# Refining a minibinder against chlorite dismutase

The target is chlorite dismutase: MAACRRAQQLALHRARREAAARGRAAGLGRLEATSAALIPIRKSQAWWELTQEERRRIFEDRSHHIASSLRFLPAIARQLYHCRDLGGPFDFLTWFEFAPAHASLFEELVAMLRRTEEWTYVEREVDVRVVKEVLSA

The starting binder is: QSRYAIYPVTIYDRERGETFSFVIGIDDDDDDDDDDDEEEEEKRVPLEAVKKIYEVIQERYLRNQ

Predicted structure:
């Protein structure tokens, strides 16, 4: 029946649009993003004494600040890694990648992150800068 | 015929007043699971670089405690 086929076509179209949106939201892997940074951080004991609910709220606040400043996304891709299981001395590693033309925008993003409530719990950080260079044989 | 990514890395250590640099290689042959598409490939490539950099950080900071 024609109505059944039309419903199937609409569902397929919606699924493809949602997959494309997820790919763009991920932000990593862009060819022009040849600059990167890694920022290892160690959280203070006060952070680990918080409840899971309190930590989740602080993470949500950080995510809200990033999303509210549309100029950072999608220009600066960001990915968090947990590293306590790998041994010390740090707890989290945050990877950023961006086109070199967006280096000033990256510095603004990091400055904003350093003003968040989360950053009051950061007791150590290191600044690692990376350039991606592809060599073809 | 393989492809390599070369990542020159610079670490700025404010506590010790030091800057040091090194190079890591990223081998595309380590990404063998294509049905996990862009999302997993993206995560795997940054994860490999992150792991290699963190190993250097651990060696430098744990040995120099």
């Amino acid at each position: 029946m024609a109505a059944c086929r039309r419903a199937q076509q609409l569902a397929l179209h919606r699924a493809r649009r949602e997959a494309a949106a997820r790919g763009r939201a991920a932000g990593l892997g862009r060819l022009e993003a040849t600059s990167a940074a890694l920022i290892p951080i160690r959280k203070s004991q006060a952070w680990w004494e918080l409840t899971q609910e309190e930590r989740r709220r602080i993470f949500e606040d950080r995510s809200h600040h990033i999303a509210s400043s549309l100029r950072f996304l999608p220009a600066i891709a960001r990915q968090l890694y947990h590293c306590r299981d790998l041994g010390g001395p740090f707890d989290f590693l945050t990877w950023f990648e961006f086109a070199p033309a967006h280096a000033s925008l990256f510095e603004e993003l990091v400055a904003m992150l350093r003003r968040t409530e989360e950053w009051t719990y950061v007791e150590r950080e290191v600044d690692v800068r990376v350039v991606k260079e592809v060599l073809s044989a | 015929q393989s492809r390599y990514a070369i990542y020159p890395v610079t670490i700025y250590d404010r506590e010790r007043g030091e800057t040091f640099s090194f190079v890591i290689g990223i081998d595309d042959d380590d990404d063998d699971d294509d049905d996990d598409d862009e999302e997993e490939e993206e995560k795997r490539v940054p994860l490999e670089a992150v792991k290699k950099i963190y190993e250097v950080i651990q060696e430098r900071y744990l040995r120099n405690q």

All structures and effects here come from computer predictions, and none has been checked by experiment.

## The binder's strand and helix face

The first mutant of the starting design, our initial parent, is Tyr4Thr + Ile11Phe + Leu47Met + Leu62Glu. Binder Tyr4 forms a backbone hydrogen bond with target Leu135, while Ile11, Leu47 and Leu62 rest against target Val128, Tyr81 and Pro89, respectively. The modelled interface deteriorates, so the parent stays. Thr4 and Met47 keep their partners and Phe11 adds target Val126, but Glu62 only grazes Pro89, and binder Tyr54 and Gln58 lose their hydrogen bonds to target Gly88. Loosening there may outweigh the gain, though no replacement can be singled out.

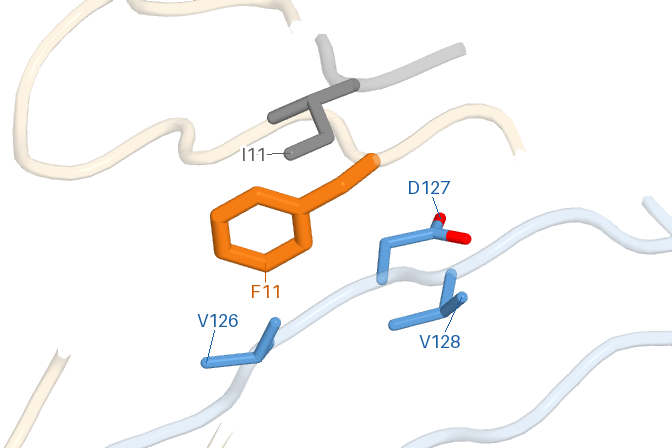
Ile11Phe beside target Val126, Asp127 and Val128, with the old side chain gray, the new one orange and target residues blue. The close-ups each come from a single predicted structure, whose polar contacts are dashed; a bond that most other predictions lack is treated as absent in the text.

Val50Phe changes a helix residue nestled among target Leu38, Tyr81 and Trp95. This makes the modelled interface worse, and the binder can no longer be placed reliably. A phenyl ring is probably too bulky for the space.

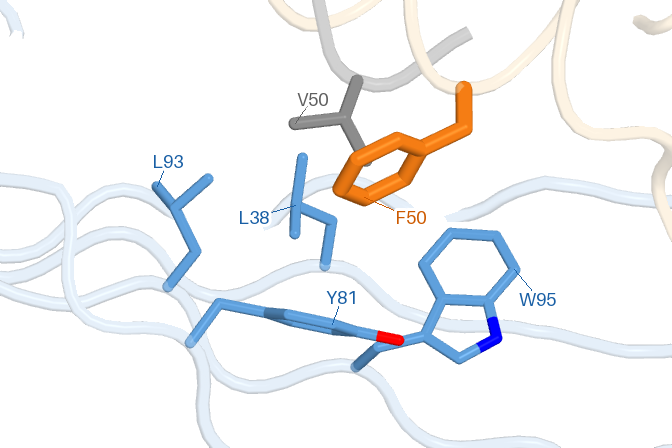
Val50Phe with target Leu38, Tyr81, Leu93 and Trp95.

Next comes Glu15Arg + Glu42Asp + Pro46Ala + Tyr54Phe. Binder Glu15 forms a salt bridge with target Arg124, Glu42 has no steady partner, and Pro46 touches target Trp95. Tyr54 lies against target Cys83, Leu86, Phe90 and Leu93 and hydrogen-bonds to the backbone of Gly87, Gly88 and Phe90. The modelled interface deteriorates sharply, leaving no trustworthy pose. Losing the tyrosine hydroxyl and bringing a positive charge near Arg124 are both plausible causes.

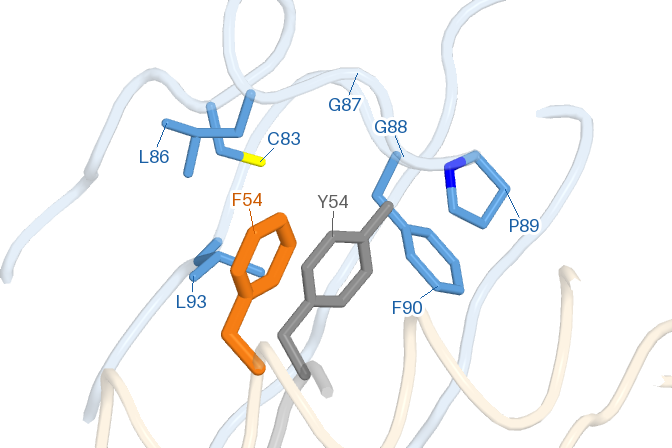
Tyr54Phe with target Cys83, Leu86 to Phe90, and Leu93.

Ile57Asp alters a helix residue that leans on target Phe90. Here too the modelled interface deteriorates greatly, and the binder's position becomes uncertain. Burying a carboxylate against an aromatic ring likely costs hydration with little in return.

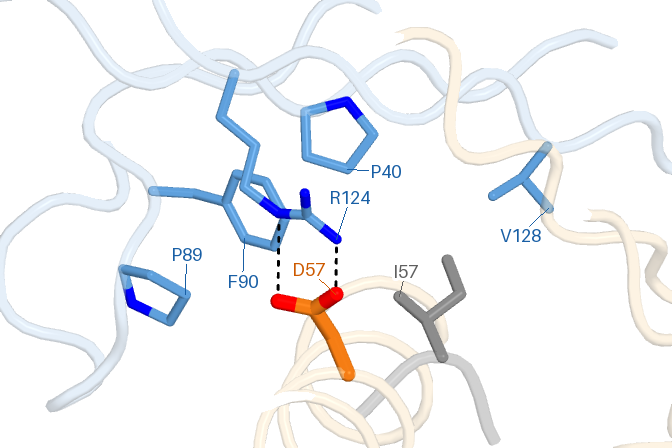
Ile57Asp with target Pro40, Pro89, Phe90, Arg124 and Val128.

Ile57His puts an imidazole at that same contact with target Phe90. The modelled interface deteriorates, though less than with aspartate, and again lacks a dependable pose. Together, these mutants suggest that the site prefers a nonpolar side chain.

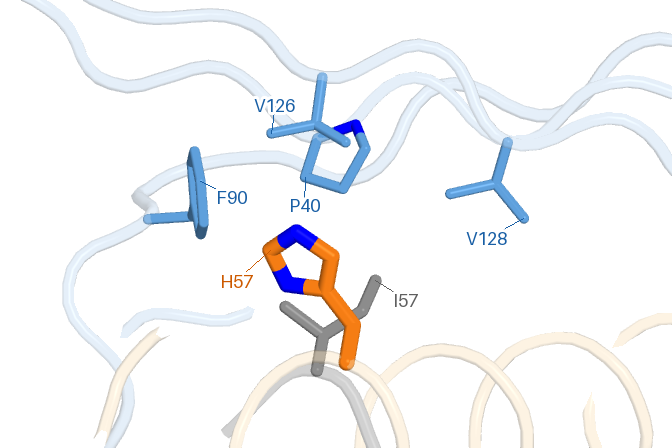
Ile57His with target Pro40, Phe90, Val126 and Val128.

Val50Ala shrinks the side chain that meets target Leu38, Tyr81 and Trp95. The modelled interface is essentially unchanged, and the parent is kept. Ala50 reaches only Tyr81, while binder Ile53 picks up target Val128, perhaps compensating. Position 50 seems to tolerate lost bulk better than added bulk.

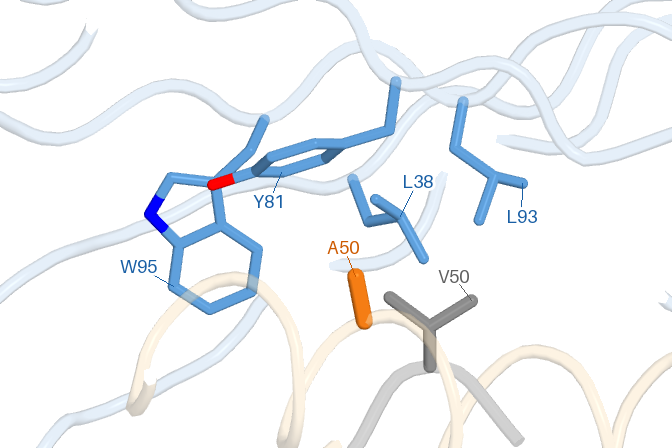
Val50Ala with target Leu38, Tyr81, Leu93 and Trp95.

In Ala5Pro + Tyr7Glu + Tyr54Leu + Tyr61Phe, the outgoing Ala5 skims target Glu133 and Val134, and Tyr7 covers target Val130 and Lys132. Tyr54 meets the target's Leu86 to Phe90 stretch, and Tyr61 lies against target Arg124. A large deterioration of the modelled interface follows, with no reliable placement. Proline may distort the strand, and leucine cannot supply tyrosine's side-chain hydrogen bonds, but these effects cannot be separated.

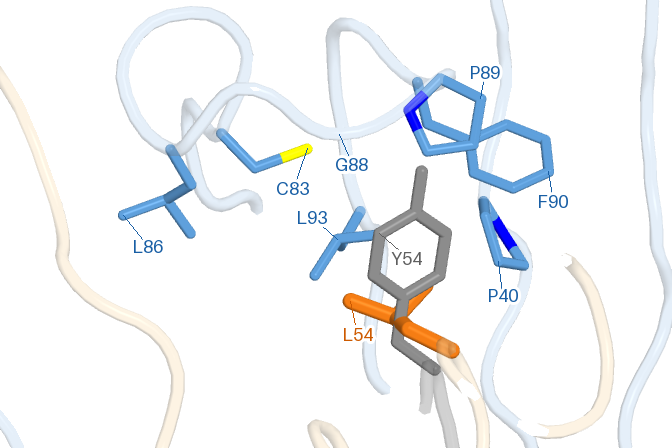
Tyr54Leu with target Pro40, Cys83, Leu86, Gly88, Pro89, Phe90 and Leu93.

## The acidic loop and the paired strand

Glu39Asp shortens a binder loop residue with no lasting target contact. The modelled interface holds level, and the replacement is not kept. Asp39 also finds no partner, which probably explains the indifference.

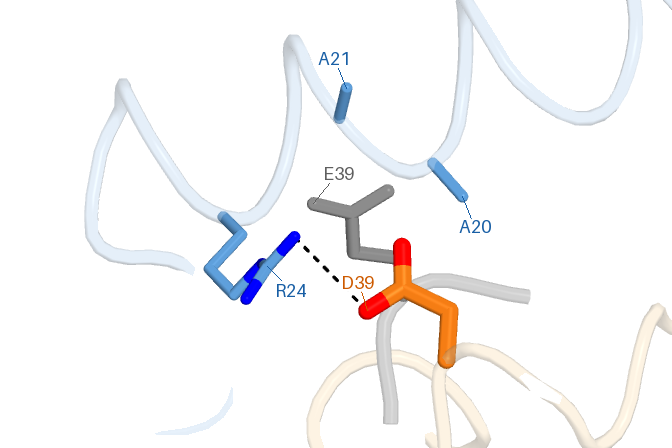
Glu39Asp near target Ala20, Ala21 and Arg24, with the parent laid onto the mutant's pose.

Ile6Val + Tyr7Trp + Tyr54Pro + Tyr61Arg spans strand and helix. Binder Ile6 pairs its backbone with target Glu133 and touches Leu135, and the three tyrosines have the partners just described. The modelled interface deteriorates severely, and no convincing pose emerges. Proline could kink the helix while removing Tyr54's contacts, and Arg61 could repel target Arg124.

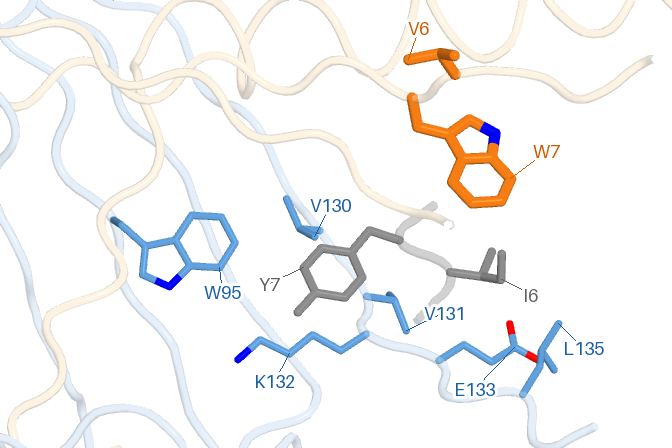
Tyr7Trp and Ile6Val with target Trp95, Val130 to Glu133, and Leu135, the mutant laid onto the parent's pose.

Another mutant combines Tyr4Phe + Ala5Val + Glu15Ile + Gln58Ser. Binder Tyr4 and Ala5 sit along target Glu133 to Leu135, Glu15 pairs with target Arg124, and Gln58 hydrogen-bonds to the target backbone from Leu86 to Gly88. Little changes in the modelled interface, so the parent remains. Phe4 keeps the backbone bond and Val5 gains target Lys132, whereas the salt bridge and Gln58's bonds vanish and binder Tyr54 lets go of target Phe90. The contacts do not readily explain why so much loss is tolerated.

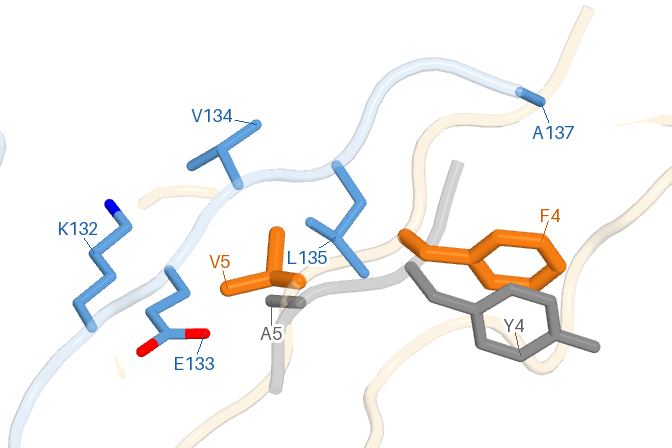
Tyr4Phe and Ala5Val with target Lys132 to Leu135 and Ala137.

Thr10Ile replaces a strand residue whose backbone bonds to target Arg129. The modelled interface deteriorates, and the pose becomes doubtful. Isoleucine could make the same backbone bond, so the contacts leave this unexplained; threonine's hydroxyl or smaller size may matter.

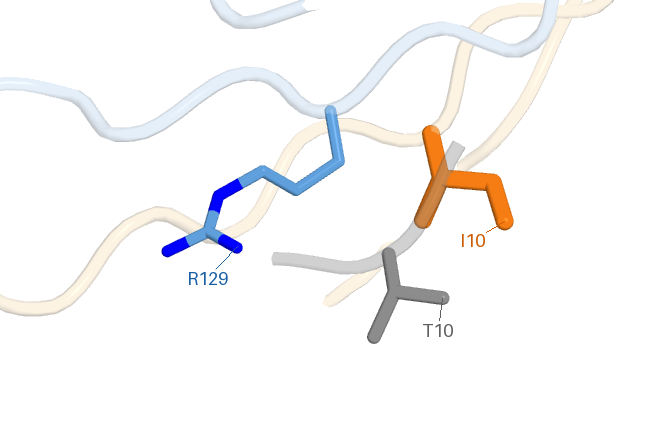
Thr10Ile beside target Arg129.

Val9Ala trims the neighbouring residue, which presses against target Val130. The modelled interface improves greatly, and this mutant becomes the parent. Ala9 only brushes target Val128 to Val130. Elsewhere, binder Asp13 gains a salt bridge with target Arg124, Ile53 reaches target Val128 and Leu62 meets target Gly88, although Tyr12 loses its packing against target Asp127 and Tyr61 leaves Arg124. The smaller side chain may let strand and helix settle more comfortably against the target.

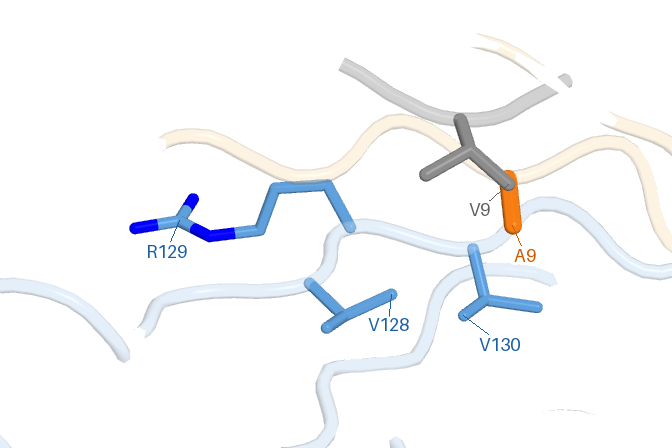
Val9Ala with target Val128, Arg129 and Val130.

On this new parent, Lys43Glu reverses the charge of a loop residue without a regular partner. The modelled interface stays about the same, and Lys43 is retained. Glu43 makes only glancing contact with target Gln79 and Tyr81, probably too little for its charge to count.

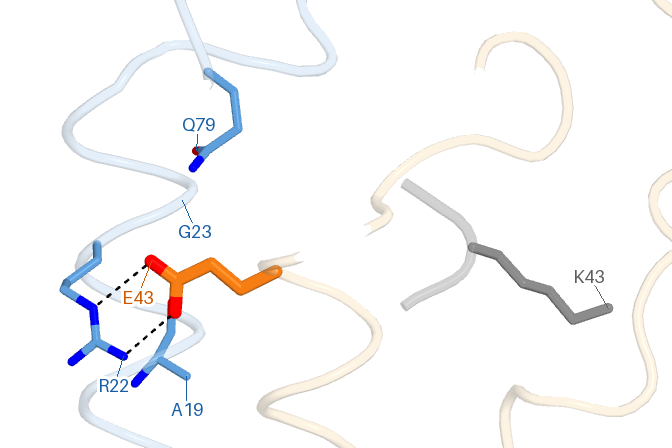
Lys43Glu near target Ala19, Arg22, Gly23 and Gln79, with the parent laid onto the mutant's pose.

## Around the target's Phe90 and Arg124

Asp35Pro + Glu41Lys + Tyr54Val + Tyr61Phe changes two loop residues that lack steady contacts and two helix tyrosines. In this parent, Tyr54 sits among target Cys83, Leu86, Phe90 and Leu93 and bonds to Gly87, while Tyr61 touches target Pro89 and Val126. The result is a deterioration of the modelled interface. Val54 reaches only Leu93, and Phe61 and the new loop residues have no stable partners. The lost helix packing is the likely cause.

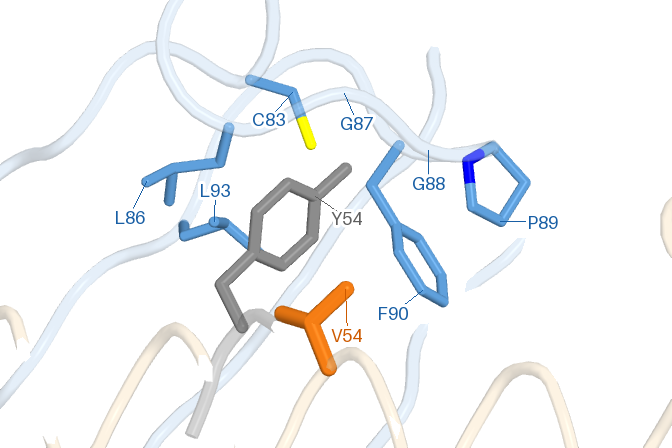
Tyr54Val with target Cys83, Leu86 to Phe90, and Leu93.

Glu15Arg + Glu41Asp + Arg44Lys + Tyr54Arg alters the salt-bridge partner of target Arg124, two uninvolved loop residues and the tyrosine beside target Leu86 and Phe90. The modelled interface deteriorates steeply, with no credible pose. Arg15 may repel Arg124, and Arg54 would bring charge into a largely nonpolar pocket; either could contribute.

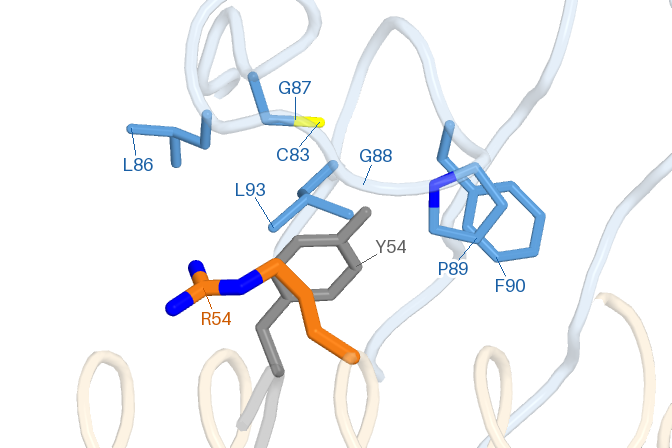
Tyr54Arg with target Cys83, Leu86 to Phe90, and Leu93.

In Glu15Gln + Lys51Arg + Tyr61Glu + Leu62Arg, the outgoing Glu15 pairs with target Arg124 and Lys51 has no steady contact. Tyr61 touches target Pro89 and Val126, and Leu62 touches target Gly88 and Pro89. The modelled interface improves, and the mutant becomes the parent. Gln15 hydrogen-bonds to Arg124 and to the backbone of target Glu123 and Glu125. Glu61 forms a salt bridge with Arg124 while lying against target Pro89 and Phe90, and binder Ile57 adds target Pro40 and Val128. Neither new arginine has a lasting partner, so the polar network around Arg124 probably drives the gain, though no replacement is tested alone.

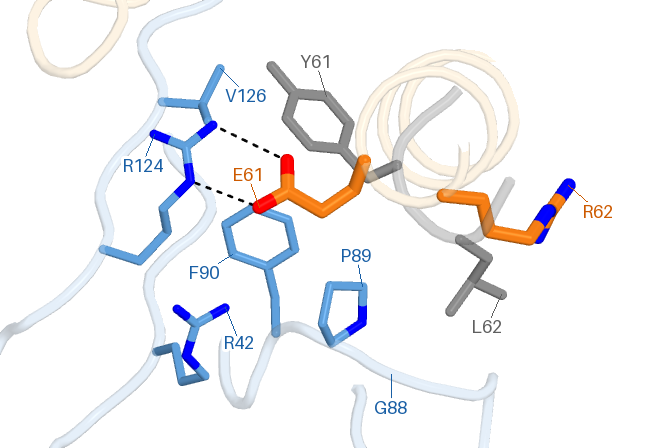
Tyr61Glu and Leu62Arg with target Arg42, Gly88, Pro89, Phe90, Arg124 and Val126.

## The whole interface

The best design carries Val9Ala + Glu15Gln + Lys51Arg + Tyr61Glu + Leu62Arg, and its confidently modelled interface is far better than the starting one.

Its sequence is: QSRYAIYPATIYDRQRGETFSFVIGIDDDDDDDDDDDEEEEEKRVPLEAVRKIYEVIQERERRNQ

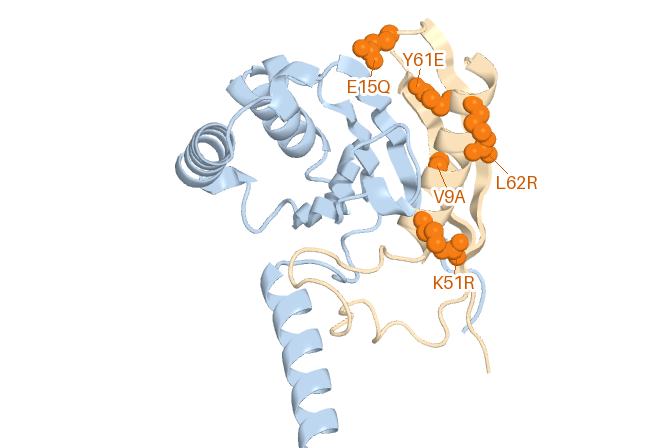
The final complex, with the target pale blue, the binder pale orange and side chains that differ from the start as orange spheres.

The predictions favor a binder strand, residues 4 to 12, that pairs its backbone with target Asp127 to Leu135. Alanine at position 9 gives the clearest single gain, and threonine suits position 10 better than isoleucine.

On the helix, they favor a small nonpolar residue at 50, facing target Tyr81 and Trp95, and isoleucine at 57, against target Phe90. Tyrosine at 54 offers both packing and hydrogen bonds; every mutant lacking it fares worse, though each also carries other replacements. Near target Arg124, the favored arrangement is acidic residues at 13 and 61 with glutamine at 15, while single replacements at loop positions 39 and 43 make little difference.

The predictions argue against bulk at 50, polar or charged groups at 57 and, more tentatively, positive charge near Arg124 or proline within the strand or helix.